Designing a nanobody against a Shewanella LRAT domain protein

The surface our nanobody covers is a patch of loops and short strands on an LRAT domain-containing protein from an unclassified Shewanella. No experiment was done: all structures and binding effects here are computational predictions.

Target: MTLCYPIALSPSEMTSEQRPVMLKAGAVVCCHVFGVIEHSGIYVGDDCIIELHGSGLIRPVSRARFLAHRSGERIFCATNDIGQLIIETAAIDAAIAAIYHYRDYHVFDNNCHQFVWQCISGAALEVADFMTLNQLLAQRVGHSIHWRQTQSHTVD

Starting nanobody: QVQLVESGGGLVQAGGSLRLSCAASGRTSSILAIGWFRQAPGKEREIVGAISWSRGTTYYADSVRGRVTISRDYAQNTVYLQMNSLKPEDTAVYYCAAVLDGPGLGDGEEGYVEYWGQGTQVTVSS

Co-folded model of the target and the binder:
Amino acid sequence: MTLCYPIALSPSEMTSEQRPVMLKAGAVVCCHVFGVIEHSGIYVGDDCIIELHGSGLIRPVSRARFLAHRSGERIFCATNDIGQLIIETAAIDAAIAAIYHYRDYHVFDNNCHQFVWQCISGAALEVADFMTLNQLLAQRVGHSIHWRQTQSHTVD
Amino acid sequence: QVQLVESGGGLVQAGGSLRLSCAASGRTSSILAIGWFRQAPGKEREIVGAISWSRGTTYYADSVRGRVTISRDYAQNTVYLQMNSLKPEDTAVYYCAAVLDGPGLGDGEEGYVEYWGQGTQVTVSS
């Protein structure tokens, strides 16, 4: 049976309030610069997100540091339409193995979204933007991707 | 670089409308987004909203949602902030800022470069 994949929704395209979700290791996360530029990473548990930073460094950061910029005060995580997390267990090991490696960062050629997809899939596919990451995730999991705000908590 | 020039500020009555413009020049092909920020006396600078350069996706802060619209004119490299139903609390200096594609140089923060305009005063009288 061929599943119908509606266009994955970007967090910057969602304006309605939705129930926040508790993060678990293997979740795909994102935040925003200026509220409109998505930056993605892999949550590996213990308040740790692994990201390809714009400097080219793959690094572990806290949730607070992942939010680095005041205009992007929210972390979102990829879920299905009822708020259940999409968990990519293999991405955890791939992300950890990549810590402190460098890559030439380019918004369209070697960006944070491409790093995330490589951790998930093992493929060196070009991922030019967040919408492409959404489409690849939706194809992989067989349903639409809904980005939900994570539960707020006091920084430990 | 990129230069940003704001215009359209001024004095307006409460309930009125005002349209601000942000004209970008220079290496505009590297712009990822243009945002509008404001700073009222004695307060920290806060985002009003932003627009992504290629997709035109918009973001609005909760304090202004439903009252402002951001749009872009690709031919003029200009971003507009249309503000309606203005309130005295909207009185501030309004800045536009651009985020460009480039390697990050911050203290482990984001991998982008920002340019800011000089600001334009908006005053809303009661």

Numbering is sequential along each chain, without an antibody scheme. The patch centres on a greasy stretch of the target, Val33 to Ile37, whose Phe34 meets the binder's framework and its CDR2 and CDR3 loops. Target His53, His69 and Ser71 provide a polar border. Each mutant is compared with the reference, the best design so far, and every edit is to the binder.

1. Under tyrosine 112 to histidine, predicted affinity does not move. Either ring rests against target Val33, so a smaller, more polar one seems adequate in this pose. The starting design remains the reference.

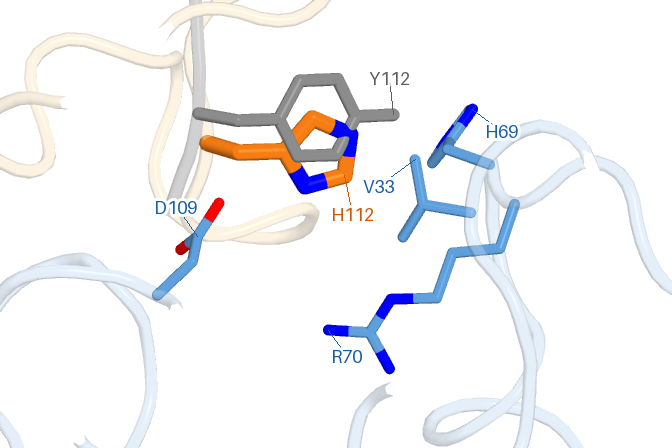
Tyrosine 112 to histidine near target Val33, His69 and Arg70, with the old side chain gray, the new one orange and target residues blue. The close-ups each come from a single predicted structure, whose polar contacts are dashed; the description keeps to bonds found in a majority of the models.

2. With glutamate 109 to alanine and glutamate 114 to aspartate installed, we expect an inferior binder. In the binder's CDR3, Glu109 made a backbone hydrogen bond to target His53, and Glu114 grazed target Phe34. The mutant cannot be placed reliably, so the cause stays open.

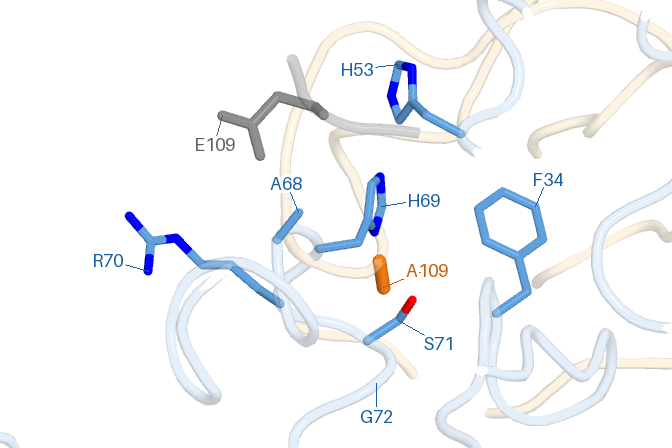
Glutamate 109 to alanine, with target Phe34, His53 and Ala68 through Gly72.

3. Serine 52 to phenylalanine with tyrosine 59 to leucine is computed to be a large regression. These CDR2 positions lay against target Val36 and Gly35, respectively. No trustworthy model emerges, but a bulky ring may crowd the first site, or leucine may cover the second poorly.

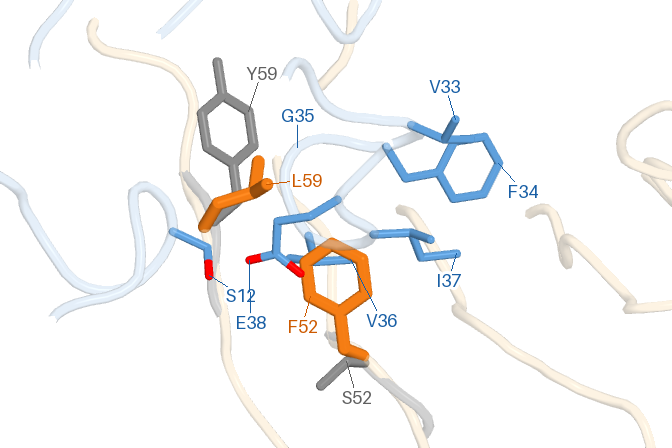
Serine 52 to phenylalanine and tyrosine 59 to leucine, with target Val33 through Glu38.

4. The mutant with glycine 108 to proline and glycine 111 to alanine is predicted to bind as well as the reference. The binder shifts, its Ala111 settling against target His53 and its Pro108 brushing that residue, while its Asp62 loses a salt bridge to target Arg74. Gains and losses may cancel.

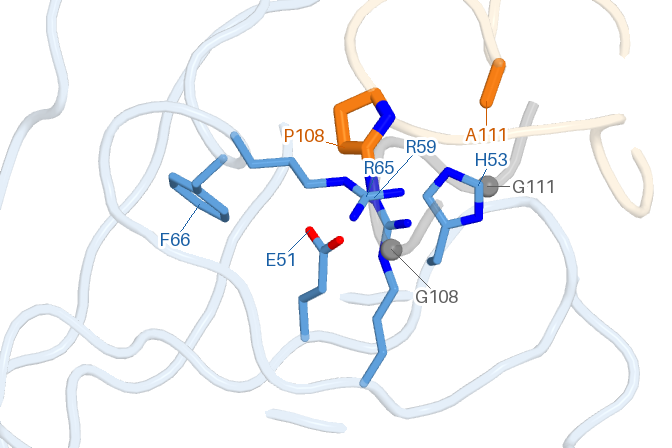
Glycine 108 to proline and glycine 111 to alanine, with target Glu51, His53 and Arg59.

5. With aspartate 101 to asparagine and glycine 108 to serine, modelled recognition of the target is intact. Binder Asn101 keeps the contact with target Val107, suggesting that the charge is dispensable. In a shifted pose, binder Glu109 gains hydrogen bonds to the backbone of target Phe34 and His69, but the salt bridge to target Arg74 goes.

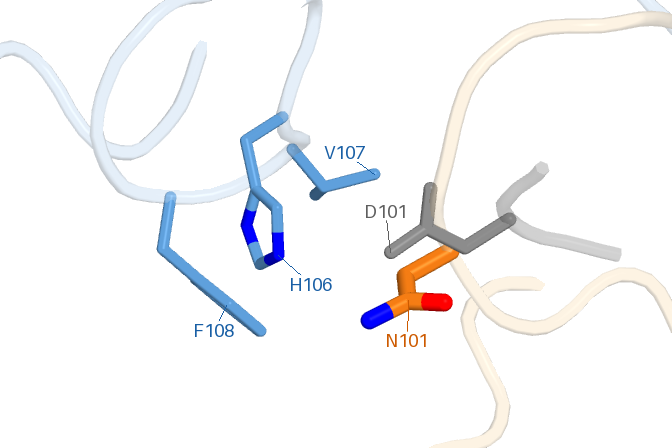
Aspartate 101 to asparagine, with target His106, Val107 and Phe108.

6. Under isoleucine 34 to valine and tyrosine 59 to asparagine, predicted affinity moves downward, and the pose becomes uncertain. Binder Ile34 only skimmed target Phe34, whereas binder Tyr59 lay on target Gly35. Glycine leaves backbone exposed for a flat ring to cover, so losing the tyrosine is the likelier, though unproven, cause.

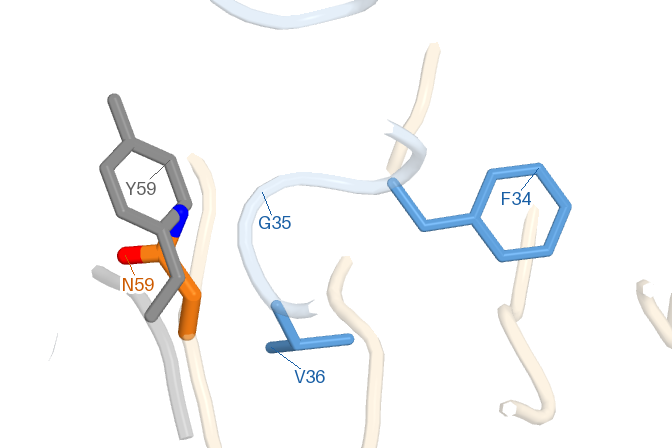
Tyrosine 59 to asparagine, with target Phe34, Gly35 and Val36.

7. With glycine 104 to proline and glutamate 109 to aspartate installed, we expect a superior binder. Binder Pro104 meets target Gly54, where glycine had no steady contact. Binder Asp109 trades the bond to target His53 for hydrogen bonds to the backbone of target Phe34 and Ser71 and to the Ser71 side chain. As the pose shifts, binder Arg55 also bonds to the backbone of target Val36. Proline may stiffen CDR3 while the shorter acid fits between target loops, but their shares cannot be separated. This mutant becomes the reference.

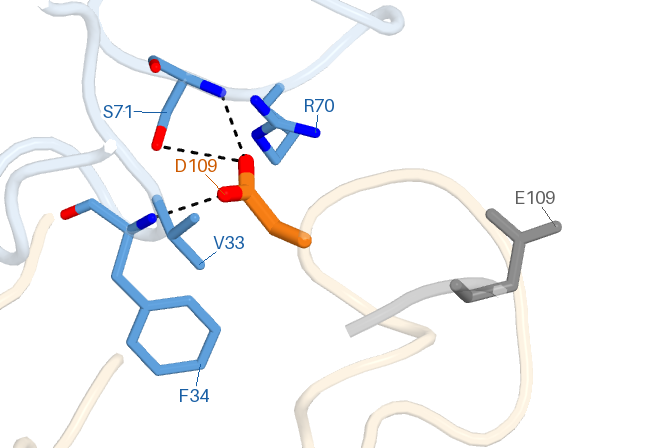
Glutamate 109 to aspartate, with target Val33, Phe34, Arg70 and Ser71.

8. Glycine 108 to serine, on its own, is a computed improvement. The serine only grazes target Arg70, but neighbouring binder Asp107 gains a backbone hydrogen bond to that arginine, so the benefit may come through loop shape. The same edit appeared in the neutral mutant 5, which suggests that context matters. We carry it forward.

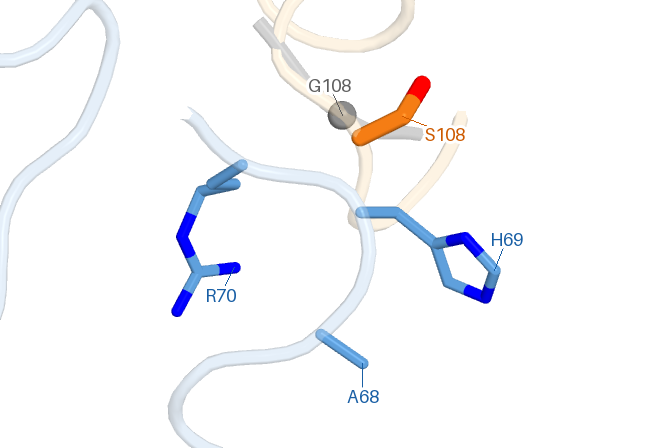
Glycine 108 to serine, with target Ala68, His69 and Arg70.

9. The mutant with leucine 32 to phenylalanine and glycine 102 to serine is predicted to bind worse than the reference. The new CDR1 ring reaches target Ile37 and Val107 as well as Phe108, while binder Ser102 finds no lasting partner. Binder Ala33 leaves target Ile37, and binder Ile47 leaves target Ser71. Perhaps the ring displaces its neighbours, or the serine restricts CDR3.

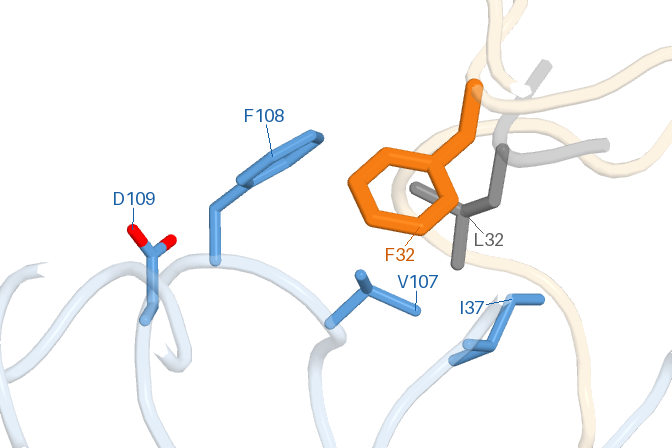
Leucine 32 to phenylalanine, with target Ile37, Val107 and Phe108.

10. With isoleucine 34 to tyrosine and serine 108 to glutamine, modelled recognition is poorer. Both binder positions touch the target only lightly, before and after, so their own contacts explain little. The cost may be indirect, since binder Arg55 loses its bond to the backbone of target Val36.

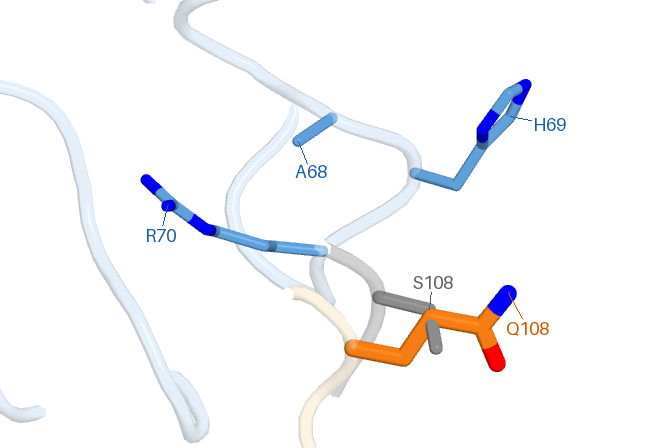
Serine 108 to glutamine, with target Ala68, His69 and Arg70.

11. Under aspartate 107 to glutamate and aspartate 109 to alanine, predicted affinity falls steeply. Binder Asp107 had bonded to target His53 and Arg70 and paired with target Arg59 and Arg65; glutamate has the same charge but holds none of these. Binder Ala109 lacks a carboxylate for target Phe34 and Ser71, and makes only a backbone bond to target His53. The pose shifts, probably because CDR3 has lost its polar anchors.

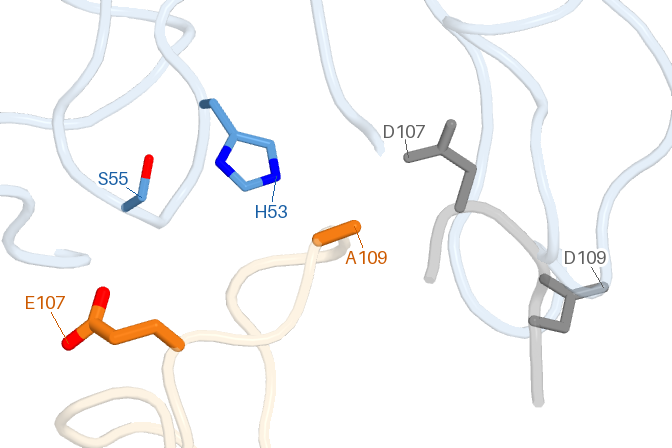
Aspartate 107 to glutamate and aspartate 109 to alanine, with target His53 and Ser55.

12. With serine 52 to asparagine and serine 108 to glutamate installed, we expect a stronger binder. Binder Asn52 still leans on target Val36, and its amide now hydrogen-bonds to that residue's backbone. Binder Glu108 only brushes target Ala68, His69 and Arg70, although its charge may suit the arginine. The new bond is the more visible explanation, but neither edit is tested alone. Both enter the reference.

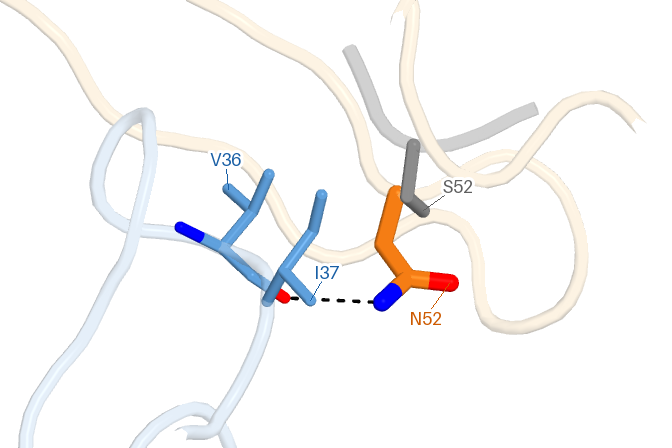
Serine 52 to asparagine, with target Val36 and Ile37.

13. Glutamate 108 to isoleucine with tyrosine 112 to aspartate is computed to be a major step back, with no dependable pose. Binder Tyr112 had covered target Val33 and Arg70. Aspartate removes the ring and puts charge beside a greasy valine, which plausibly matters more than the edit at the lightly engaged position 108.

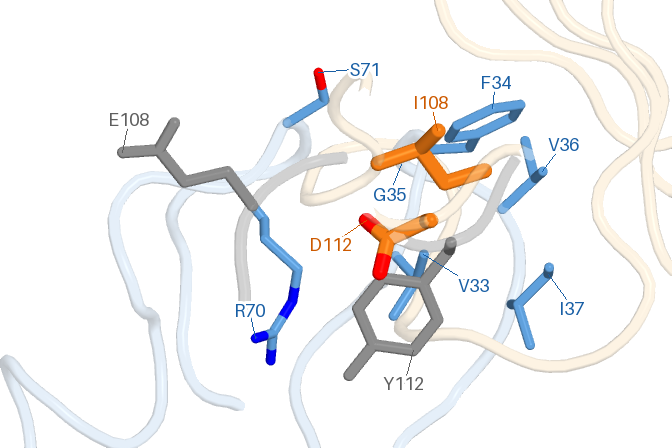
Glutamate 108 to isoleucine and tyrosine 112 to aspartate, with target Val33 through Ile37, Arg70 and Ser71.

14. The mutant with aspartate 101 to tryptophan and proline 104 to threonine is predicted to bind far worse. The tryptophan spreads from target Val107 to Gly54 and Tyr105, but the threonine gives up proline's hold on target Gly54. The binder moves, and its Arg55 and Tyr59 lose target Val36 and Ser71, respectively. Extra bulk apparently cannot repay a disturbed fit.

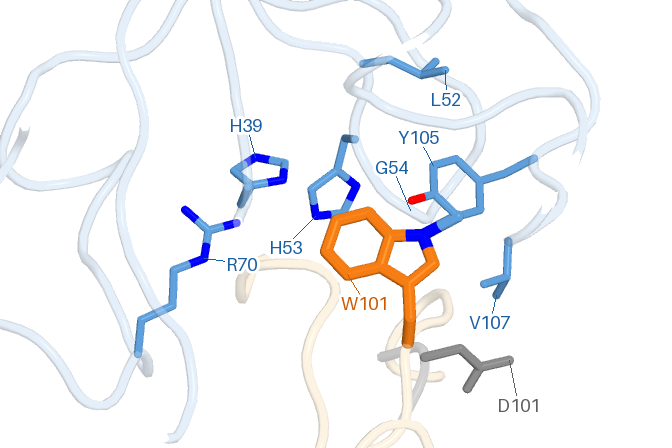
Aspartate 101 to tryptophan, with target Gly54, Tyr105 and Val107.

15. With glycine 35 to isoleucine and tyrosine 59 to lysine, modelled recognition is weaker. Binder Ile35 now presses on target Phe34, though binder Ala50 loses that contact. Binder Tyr59 had spanned target Phe34, Gly35, Ser71 and Gly72, and lysine keeps only Gly35. A flexible chain seems a poor substitute for a broad ring.

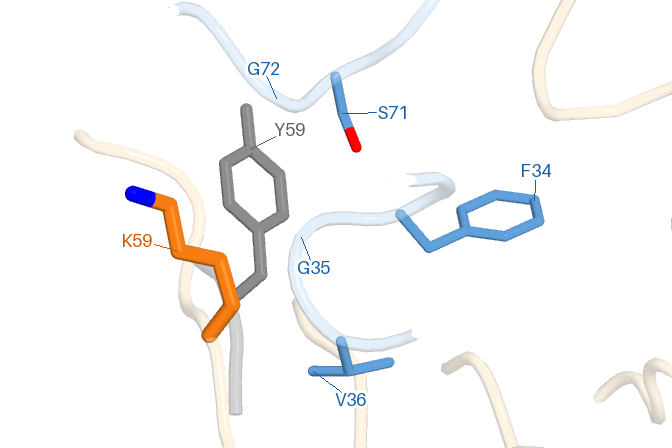
Tyrosine 59 to lysine, with target Phe34, Gly35, Ser71 and Gly72.

16. Under leucine 32 to phenylalanine and isoleucine 51 to arginine, predicted affinity drops sharply. Binder Phe32 exchanges target Ile37 for Phe108, while binder Arg51, like the isoleucine, scarcely reaches target Val36. The pose shifts, and binder Asp107 loses its bonds to target His53 and Arg70. As in mutant 9, the larger ring may disturb the fit, although the new charge could also contribute.

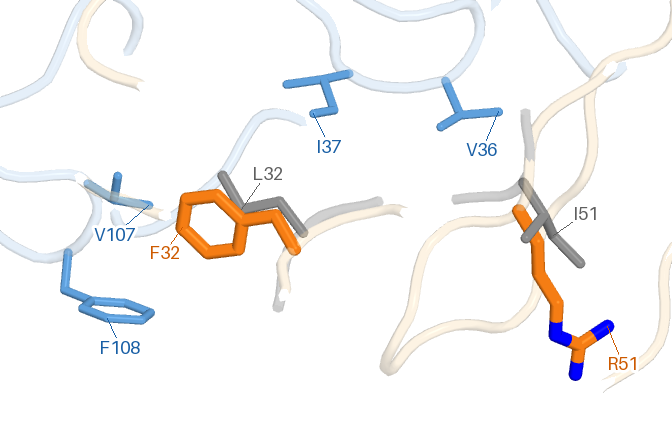
Leucine 32 to phenylalanine and isoleucine 51 to arginine, with target Val36, Ile37, Val107 and Phe108.

17. With aspartate 107 to glutamate and tyrosine 112 to phenylalanine installed, we expect a much inferior binder. Binder Glu107 again finds no stable partner. Binder Phe112 keeps target Val33 but leaves Arg70 for Ile37 and His39, and in the altered pose binder Arg55 loses its salt bridge to target Glu38. Together with mutant 11, this suggests that side-chain length matters at position 107.

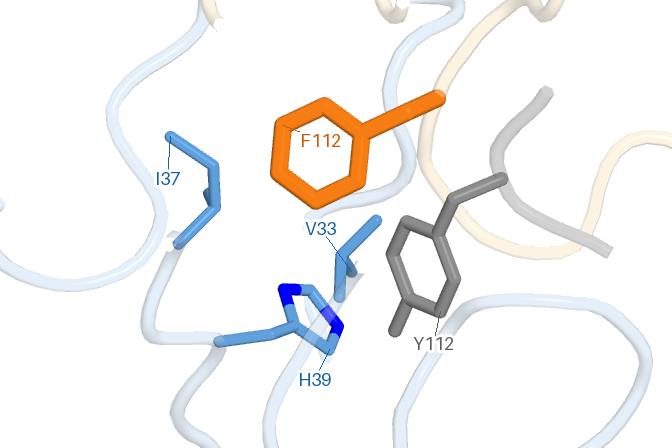
Tyrosine 112 to phenylalanine, with target Val33, Ile37 and His39.

18. Arginine 55 to histidine with valine 113 to alanine is computed to be a severe regression. Binder Arg55 had bonded to target Ser10 and the Val36 backbone, paired with target Glu38 and rested on target Met131. Histidine, shorter and mostly uncharged, keeps none of this. Alanine loses the valine's contact with target Phe34, and the binder shifts; both losses probably contribute.

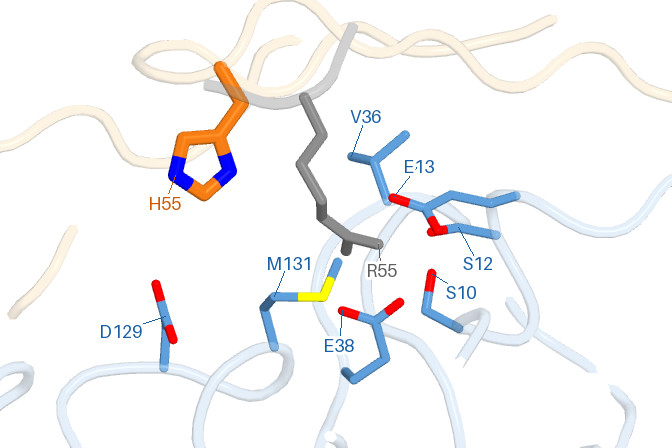
Arginine 55 to histidine, with target Ser10, Val36, Glu38 and Met131.

The best design overall is mutant 12, which carries Asn52, Pro104, Glu108 and Asp109. It has a confidently modelled interface and is predicted to bind far better than the start.

Final nanobody: QVQLVESGGGLVQAGGSLRLSCAASGRTSSILAIGWFRQAPGKEREIVGAINWSRGTTYYADSVRGRVTISRDYAQNTVYLQMNSLKPEDTAVYYCAAVLDGPPLGDEDEGYVEYWGQGTQVTVSS

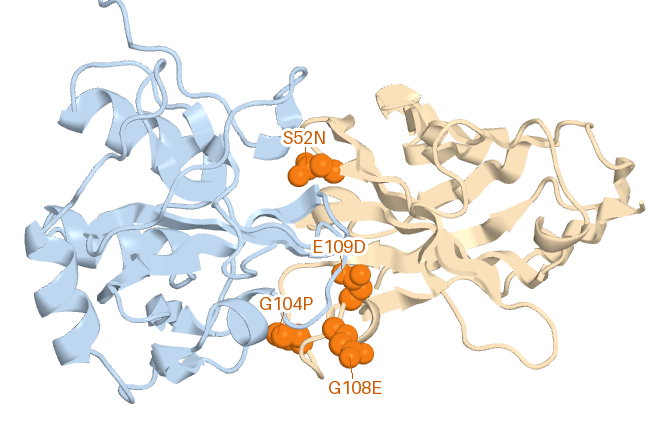
The final complex, with the target pale blue, the binder pale orange and side chains that differ from the start as orange spheres.

What does this target want? Most edits came in pairs, so lessons about single positions are inferences. The predictions favor nonpolar cover for target Phe34 and Ile37, supplied by binder Leu32, Ala33, Phe37, Ile47, Ala50, Val99 and Val113. They favor rings at binder positions 59, over target Gly35, and 112, beside target Val33.

Around this core, the models prefer polar groups of the right length. Binder Arg55 reaches target Glu38, binder Asn52 meets the target Val36 backbone, and the short acids at binder positions 107 and 109 engage target His53, Arg70, Ser71 and the Phe34 backbone. Proline suits binder position 104, and serine or glutamate suits 108.

The predictions argue against lengthening binder Asp107, removing the acid at 109, or replacing Arg55 or Tyr59. They also discourage bulky rings at 32, 52 and 101, and an acid at 112.